Biochemist: The target is a DUF924 domain-containing protein from Saccharospirillaceae: MTPWQSILDFWFGDQEPPEPAFRKRWFRGGAEVDQQISERFGELHQRAVDGELDAWLSHPHGRLALILLIDQFSRNLYRGQAEAFAWDHRAQQWTLEALDGEHYPALAASGRMFCLMPLMHAEDLALHDRLADAIEQLCTDFPEQQDFLDGLRTSAIEHRDIIVRFGRYPHRNAAVGRTNTDEEVAYLAGDAARFGQ

The starting binder is a nanobody, numbered sequentially along its chain: QVQLQESGGGLVQPGGSLRLSCAASGSDIAGFSTGWYRQDPGKGRELVALIYSSGSTIYAGSVKGRFTISRDNAKNTVYLEMSSLKPEDTAVYYCNALLQRGSYKFEEFWGQGTQVTVSS

The two are predicted to dock like this:
């Protein structure tokens, strides 16, 4: 069994598209999912942070698992804390390497989506432009999953609009010790709710 | 059911060359990602070189330019050509093969290892 198999089993199971319970975990996970991740993957996450798992980058699915550890699981482990974002630049670099090489095309649609998430999480408009291009290609490559991918496209547009408007994610300001601008205060108080989506 | 048999290890002087072989049985190696790892006592296995089922290859930085991985599908064998060997290349070398069973499911196979010793 590969060293990353437990991460793939937890996040995707063994098929594409993953069973509905996995998709629920992705989008509607709460404290219970955070606890499961802490108990099962907390030590492995620390090893990833320390650079001990970088050999996983040699395999497409090992890279995907390492991106999940650093990008996704950091947010589960450190919810509300600056550490949730502390290693984002490493995951962004790993995503760009996958896109520029053979690792990204080796992934199924859901794996590609999570491989791309570091770009969505970036406070960097150029990386959001790379994301937009990748999502259009993803939609072309997997027409049978259009309903799922349309949701991803919509989310990516909404995230990019925040970066265009503020240059950063205002909802992170408290966790990272950044002062809100007046416009960000208004946005956080309910400005986004007036779009209806 | 899939078995990997390494051979070609031994004692060699610094600057020398060796060729490691990994003969597979029980399945065609062409459908696998196959590679070489090495291990010092008490440490984890370090990737040395990998050849994907597509034929694309990658190398650890420490061996790039000195080692070459290749695959011979007719002989069901993967090779590691090692040249300009250094004392720090001393390790047990393991053949590894990965078979993708599903979109996110892998089956992993290891050989038993072959010792490479680089010593004057």
């Amino acid at each position: 069994m590969t060293p990353w198999q437990s991460i793939l089993d937890f996040w995707f199971g063994d098929q594409e598209p993953p069973e509905p319970a996995f998709r629920k975990r992705w989008f509607r996970g709460g404290a219970e999912v955070d606890q499961q991740i802490s108990e099962r993957f907390g030590e492995l996450h620390q090893r990833a942070v320390d650079g001990e798992l970088d050999a996983w980058l040699s395999h497409p699915h090992g890279r995907l698992a390492l991106i999940l550890l650093i990008d996704q699981f950091s947010r589960n482990l450190y919810r509300g804390q600056a550490e949730a974002f502390a290693w984002d630049h490493r995951a962004q670099q790993w995503t760009l390497e996958a896109l520029d090489g053979e690792h990204y095309p080796a992934l199924a649609a859901s794996g590609r989506m999570f491989c791309l998430m570091p770009l969505m999480h970036a406070e960097d408009l150029a990386l959001h432009d790379r994301l937009a291009d990748a999502i259009e290609q993803l939609c072309t490559d997997f027409p049978e999953q259009q309903d799922f991918l349309d949701g991803l496209r919509t989310s990516a547009i909404e995230h990019r609009d925040i970066i265009v408007r503020f240059g950063r994610y205002p909802h992170r300001n408290a966790a990272v010790g950044r002062t809100n601008t007046d416009e960000e205060v208004a946005y956080l108080a309910g400005d986004a709710a007036r779009f209806g989506q | 059911q899939v078995q990997l048999q390494e051979s070609g290890g031994g004692l060699v002087q610094p600057g020398g060359s060796l060729r490691l072989s990994c003969a597979a049985s029980g399945s065609d190696i062409a459908g696998f990602s196959t590679g070489w790892y090495r291990q010092d006592p008490g440490k984890g296995r370090e990737l040395v070189a990998l050849i994907y089922s597509s034929g694309s290859t990658i190398y650890a930085g420490s061996v790039k330019g000195r080692f070459t991985i290749s695959r011979d599908n007719a002989k069901n064998t993967v090779y590691l050509e090692m040249s300009s060997l250094k004392p720090e290349d001393t390790a047990v070398y393991y053949c590894n093969a990965l078979l993708q069973r599903g979109s996110y499911k892998f089956e992993e196979f290891w050989g038993q290892g072959t010792q490479v010793t680089v010593s004057s």

Where do they meet?

Structural biologist: The binder's CDR3 lies along the target's N-terminus, the helix carrying W4, Q5, D9 and F12, and the following loop, D14 to E16. CDR2 and framework L47 meet the target around S58. All structures here are computed, and every effect on binding is a judgement from a predicted interface, not a measurement.

Biochemist: Take A30->S in CDR1 with I58->R in CDR2. Is that candidate a stronger or weaker binder than the start?

Structural biologist: Much weaker, by prediction, with no reliable docking. A30 has no steady contact, and I58 only grazes target S58. A long, charged arginine may fit poorly there, but the mutations can't be separated.

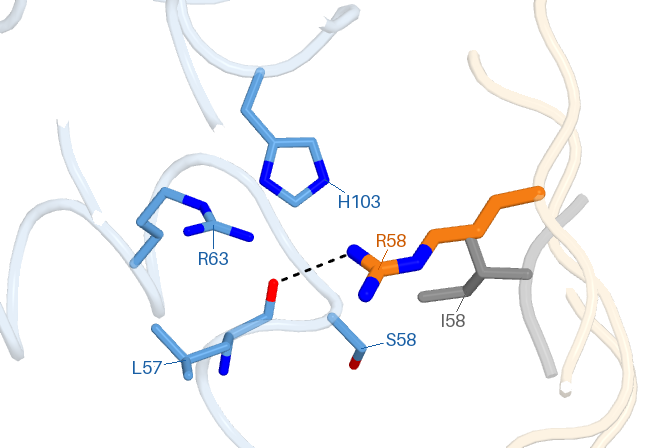
I58->R near target L57, S58, R63 and H103, with the old side chain gray, the new one orange and target residues blue. Here and below, any dashes link polar atoms that lie close in one sampled model; the text follows the consensus of the predictions, so the two can differ.

Biochemist: Characterise binding with K105->N and E108->F, both in CDR3.

Structural biologist: Severely impaired in the model, which finds no convincing placement. K105 forms a salt bridge with target D9, which neutral asparagine cannot do, and E108 rests against target M1 and T2. Either loss could matter.

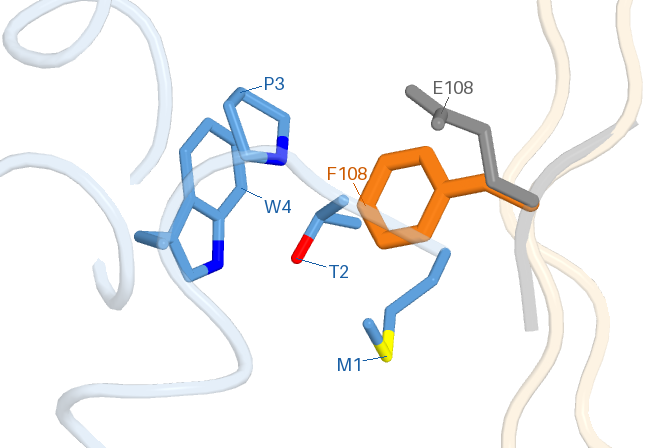
E108->F, overlaid on the earlier design's pose, with target M1, T2, P3 and W4.

Biochemist: Were CDR3 to carry Q100->K and S103->V, how would it fare?

Structural biologist: Likely better, so this becomes the running best. Position 100 stays peripheral. V103 keeps serine's packing on target E16, but its backbone hydrogen bond moves from target H61 to D14. Binder Y104 gives up contact with target Q15 and a bond to E16, while gaining bonds to D14 and S110. The loop appears to reseat, though neither mutation earns sole credit.

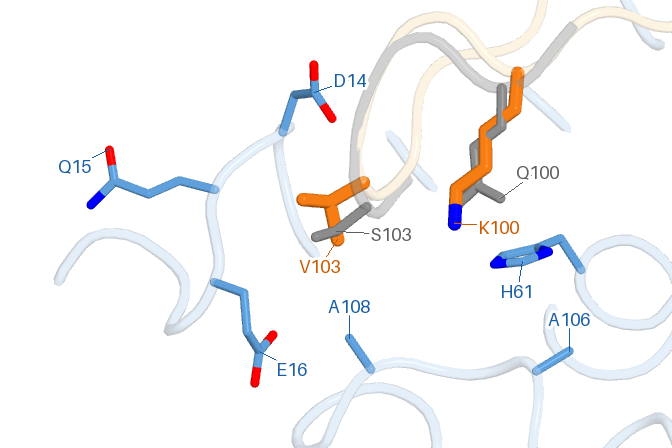
S103->V and Q100->K with target D14, Q15, E16, H61, A106 and A108.

Biochemist: Compare S33->R in CDR1 plus G102->S in CDR3 with the running best. Which binds more tightly?

Structural biologist: The running best, by a wide predicted margin. Both positions go from glancing to closer contact, R33 packing on target H59 and S102 hydrogen-bonding to D14. But CDR2 loses its bonds to target E102 and H103, so the local gains may pull the binder out of position.

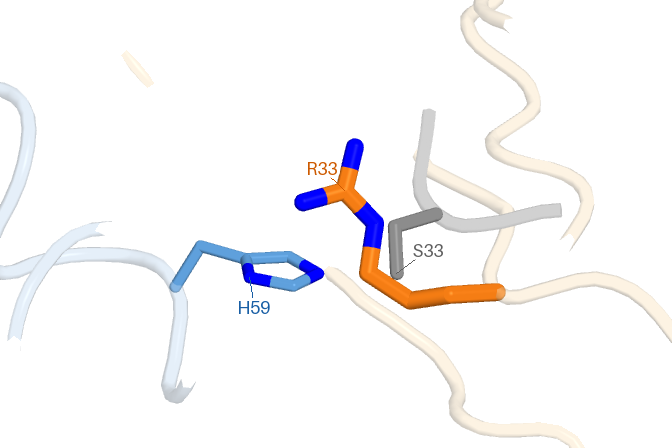
S33->R beside target H59.

Biochemist: What do Y52->R in CDR2 and E108->D do to the strength of the complex?

Structural biologist: They are predicted to weaken it. Y52 hydrogen-bonds to target H103 and the S58 backbone, whereas arginine only brushes H103. D108 gains a bond to the target's M1 backbone, apparently too little to compensate.

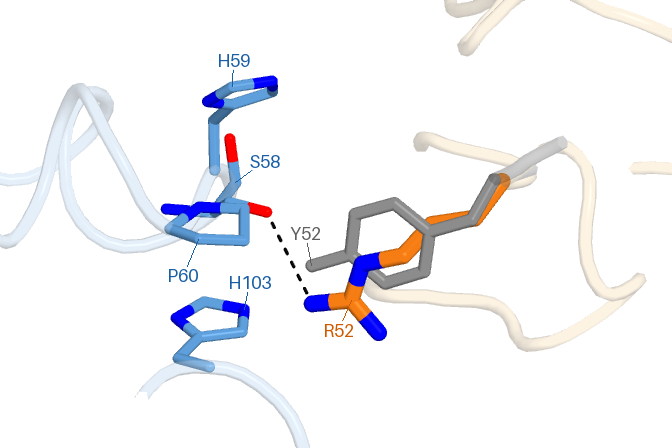
Y52->R with target S58, H59, P60 and H103.

Biochemist: Do Y104->T and F106->Y in CDR3 make a stronger binder or a weaker one?

Structural biologist: A far weaker one, computationally, with no dependable pose. Y104 packs on target F12 and H61 and bonds to S110 and the G111 backbone, a span threonine is probably too short to cover. F106, against target L8 and H61, gains only a hydroxyl, so I suspect position 104 more.

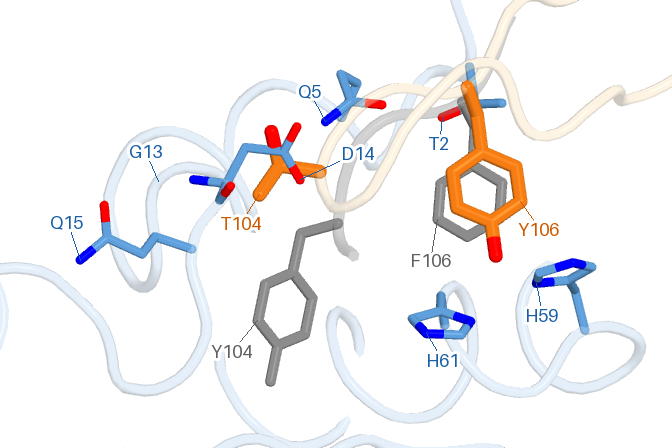
Y104->T and F106->Y, overlaid on the earlier design's pose, with target T2, Q5, G13, D14, Q15, H59 and H61.

Biochemist: How would you characterise G31->R in CDR1 with I58->Y?

Structural biologist: Improved predicted binding, and both mutations carry forward. Position 31 has no steady contact before or after. Y58 packs on target S58, as isoleucine does in the running best, and binder Y52 loses its bond to target H103. The ring may offer a broader surface, but the contacts don't explain the gain.

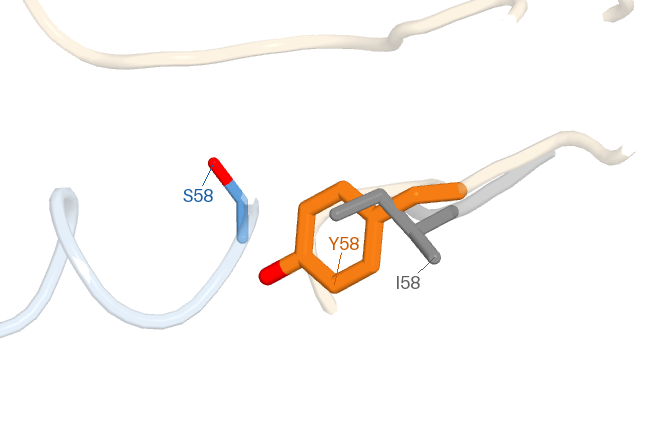
I58->Y beside target S58.

Biochemist: How would the binder fare with Y58->H and F106->Y?

Structural biologist: Likely worse than the running best. The smaller histidine hardly reaches target S58. Y106 adds a hydrogen bond to target H61 but lacks phenylalanine's packing on W4, and binder V103 and Y104 lose their backbone bonds to target D14. The new polar contact doesn't seem to repay those losses.

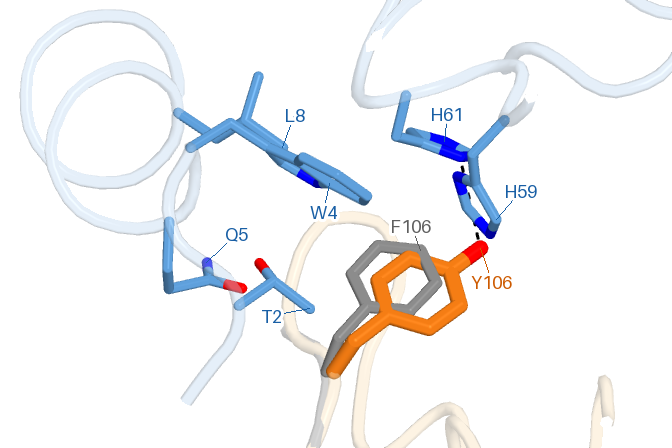
F106->Y with target T2, W4, Q5, L8, H59 and H61.

Biochemist: Which binds more tightly, G102->L or the running best?

Structural biologist: The running best is predicted to. Leucine packs on target D14, which glycine only skims, but the backbone bonds from binder V103 and Y104 to D14 disappear. Glycine's small size or flexibility probably lets the loop settle, which would also fit the serine result.

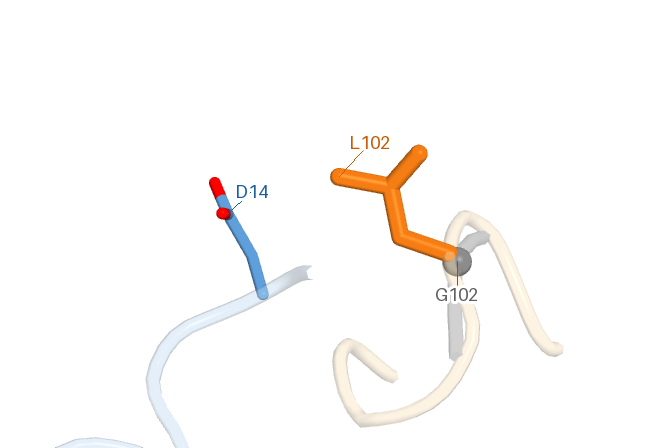
G102->L beside target D14.

Biochemist: What does Y52->L do to the complex?

Structural biologist: It strengthens it greatly in the prediction, giving a new running best. Tyrosine packs on target S58 and bonds to its backbone; leucine instead packs on H59 and P60, and framework L47 gains contact with target A55. A compact nonpolar side chain seems to suit those histidine and proline rings, even without a hydrogen bond.

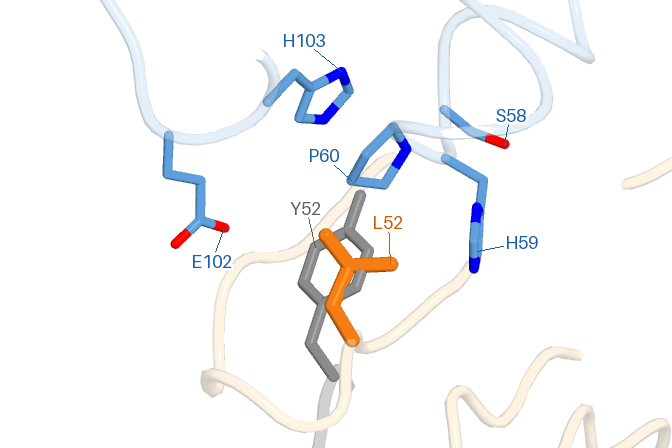
Y52->L with target S58, H59, P60, E102 and H103.

Biochemist: Is the candidate with Y58->I and Y104->V stronger or weaker?

Structural biologist: Predicted to be much weaker, without a credible placement. It removes the ring on target S58 and the ring on F12, and valine has no hydroxyl to reach toward S110 or G111. Either mutation could be responsible.

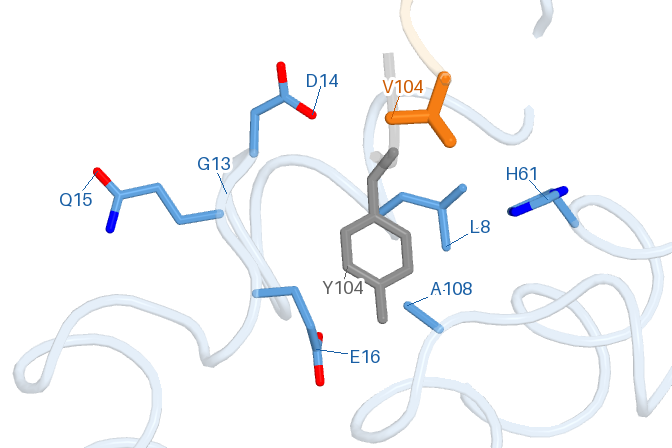
Y104->V, overlaid on the earlier design's pose, with target L8, G13, D14, Q15, E16, H61 and A108.

Biochemist: Characterise Y58->I alone.

Structural biologist: Badly impaired predicted binding. Isoleucine scarcely meets target S58, and other contacts go too: binder L47 with target A55, L52 with H59, and E108's bond to M1. Tyrosine apparently braces the wider interface, which suggests it contributed to the earlier gain alongside G31->R.

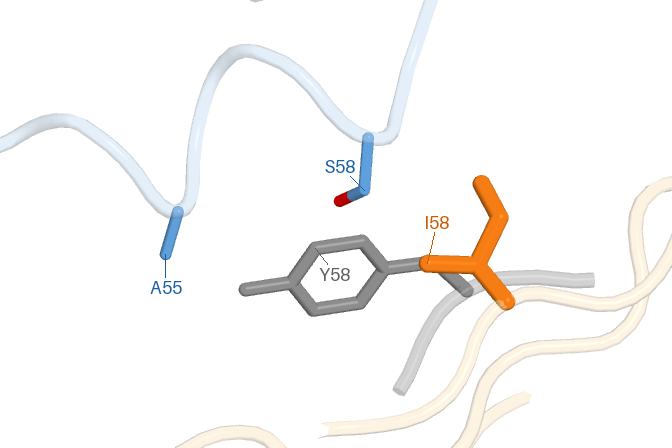
Y58->I with target A55 and S58.

Biochemist: Were the binder to carry E108->Y, how would it do?

Structural biologist: Likely worse. Tyrosine still packs on target M1 and T2, but glutamate's hydrogen bonds to their backbone are gone. A carboxylate accepts bonds from exposed backbone NH groups well, and ring packing seems a poor substitute.

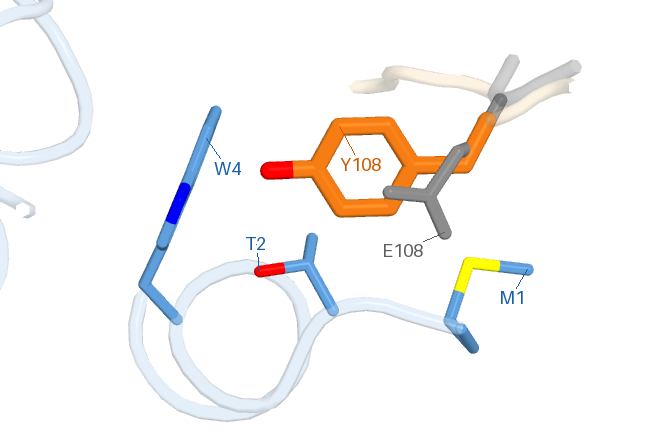
E108->Y with target M1, T2 and W4.

Biochemist: Compare L52->W plus Y104->V with the running best.

Structural biologist: The running best is expected to bind far more tightly; the candidate has no trustworthy pose. Tryptophan may crowd target H59 and P60, where leucine fits, and valine again lacks tyrosine's reach to F12 and S110. Every candidate lacking Y104 loses its pose, though each also has another mutation.

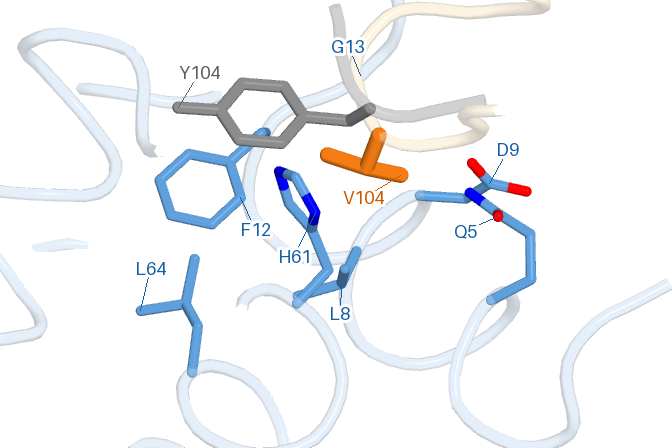
Y104->V with target Q5, L8, D9, F12, G13, H61 and L64.

Biochemist: What do L52->I and, in CDR3, L98->N do to the complex?

Structural biologist: They weaken it sharply in the model. Isoleucine, branched nearer the backbone, keeps target P60 but loses H59. Asparagine swaps leucine's packing on target T2 and W4 for a hydrogen bond to T2, and binder F106 also leaves W4. Lost nonpolar packing is a plausible cause, but I can't divide the blame.

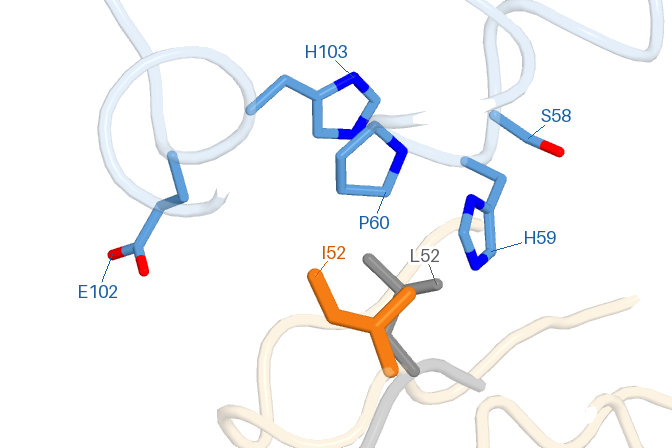
L52->I with target S58, H59, P60, E102 and H103.

Biochemist: Does L50->I in CDR2 give a stronger binder or a weaker one?

Structural biologist: Neither; predicted binding is about equal, and L50 stays. Both side chains pack on target S58, so this contact seems tolerant of the change in branching.

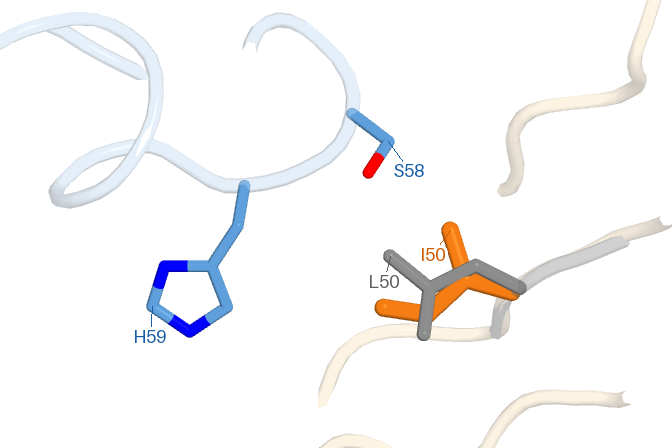
L50->I with target S58 and H59.

Biochemist: Which design is best overall?

Structural biologist: The one carrying G31->R, Y52->L, I58->Y, Q100->K and S103->V, predicted to bind far better than the start, with a confidently modelled interface: QVQLQESGGGLVQPGGSLRLSCAASGSDIARFSTGWYRQDPGKGRELVALILSSGSTYYAGSVKGRFTISRDNAKNTVYLEMSSLKPEDTAVYYCNALLKRGVYKFEEFWGQGTQVTVSS

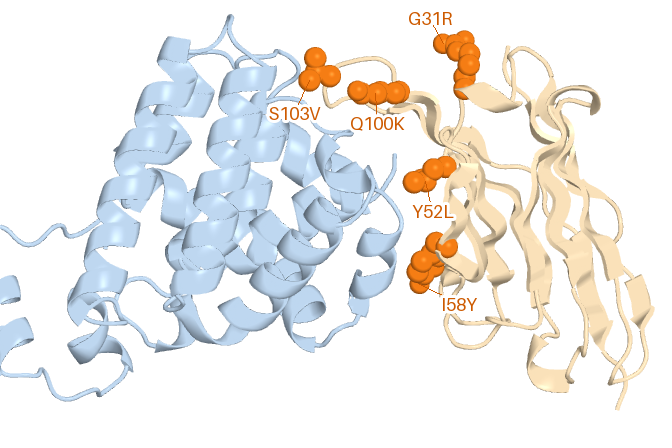
The whole final complex, with the target pale blue, the binder pale orange and side chains that differ from the start as orange spheres.

Biochemist: So what does this target want from a binder?

Structural biologist: In CDR2, the predictions favor leucine at 52 against target H59 and P60, tyrosine at 58 against target S58, and leucine or isoleucine at 50. Binder S56 bonds to target E102, and L47 packs on A55.

In CDR3, they favor glycine at 102, with the backbone of 103 to 105 bonded to target D14, and glutamate at 108 for the target's N-terminal backbone. On evidence from paired mutations only, they also favor valine at 103, tyrosine at 104 spanning target F12, S110 and G111, lysine at 105 for D9, and nonpolar L98 and F106 against W4. Binder R31 and K100 have no demonstrated role.

The predictions argue against shrinking binder Y58 or Y104, adding a side chain at 102, putting a ring at 108, or using bulky or charged residues at 52. They also discourage gaining a local contact at the expense of the surrounding packing and backbone hydrogen bonds.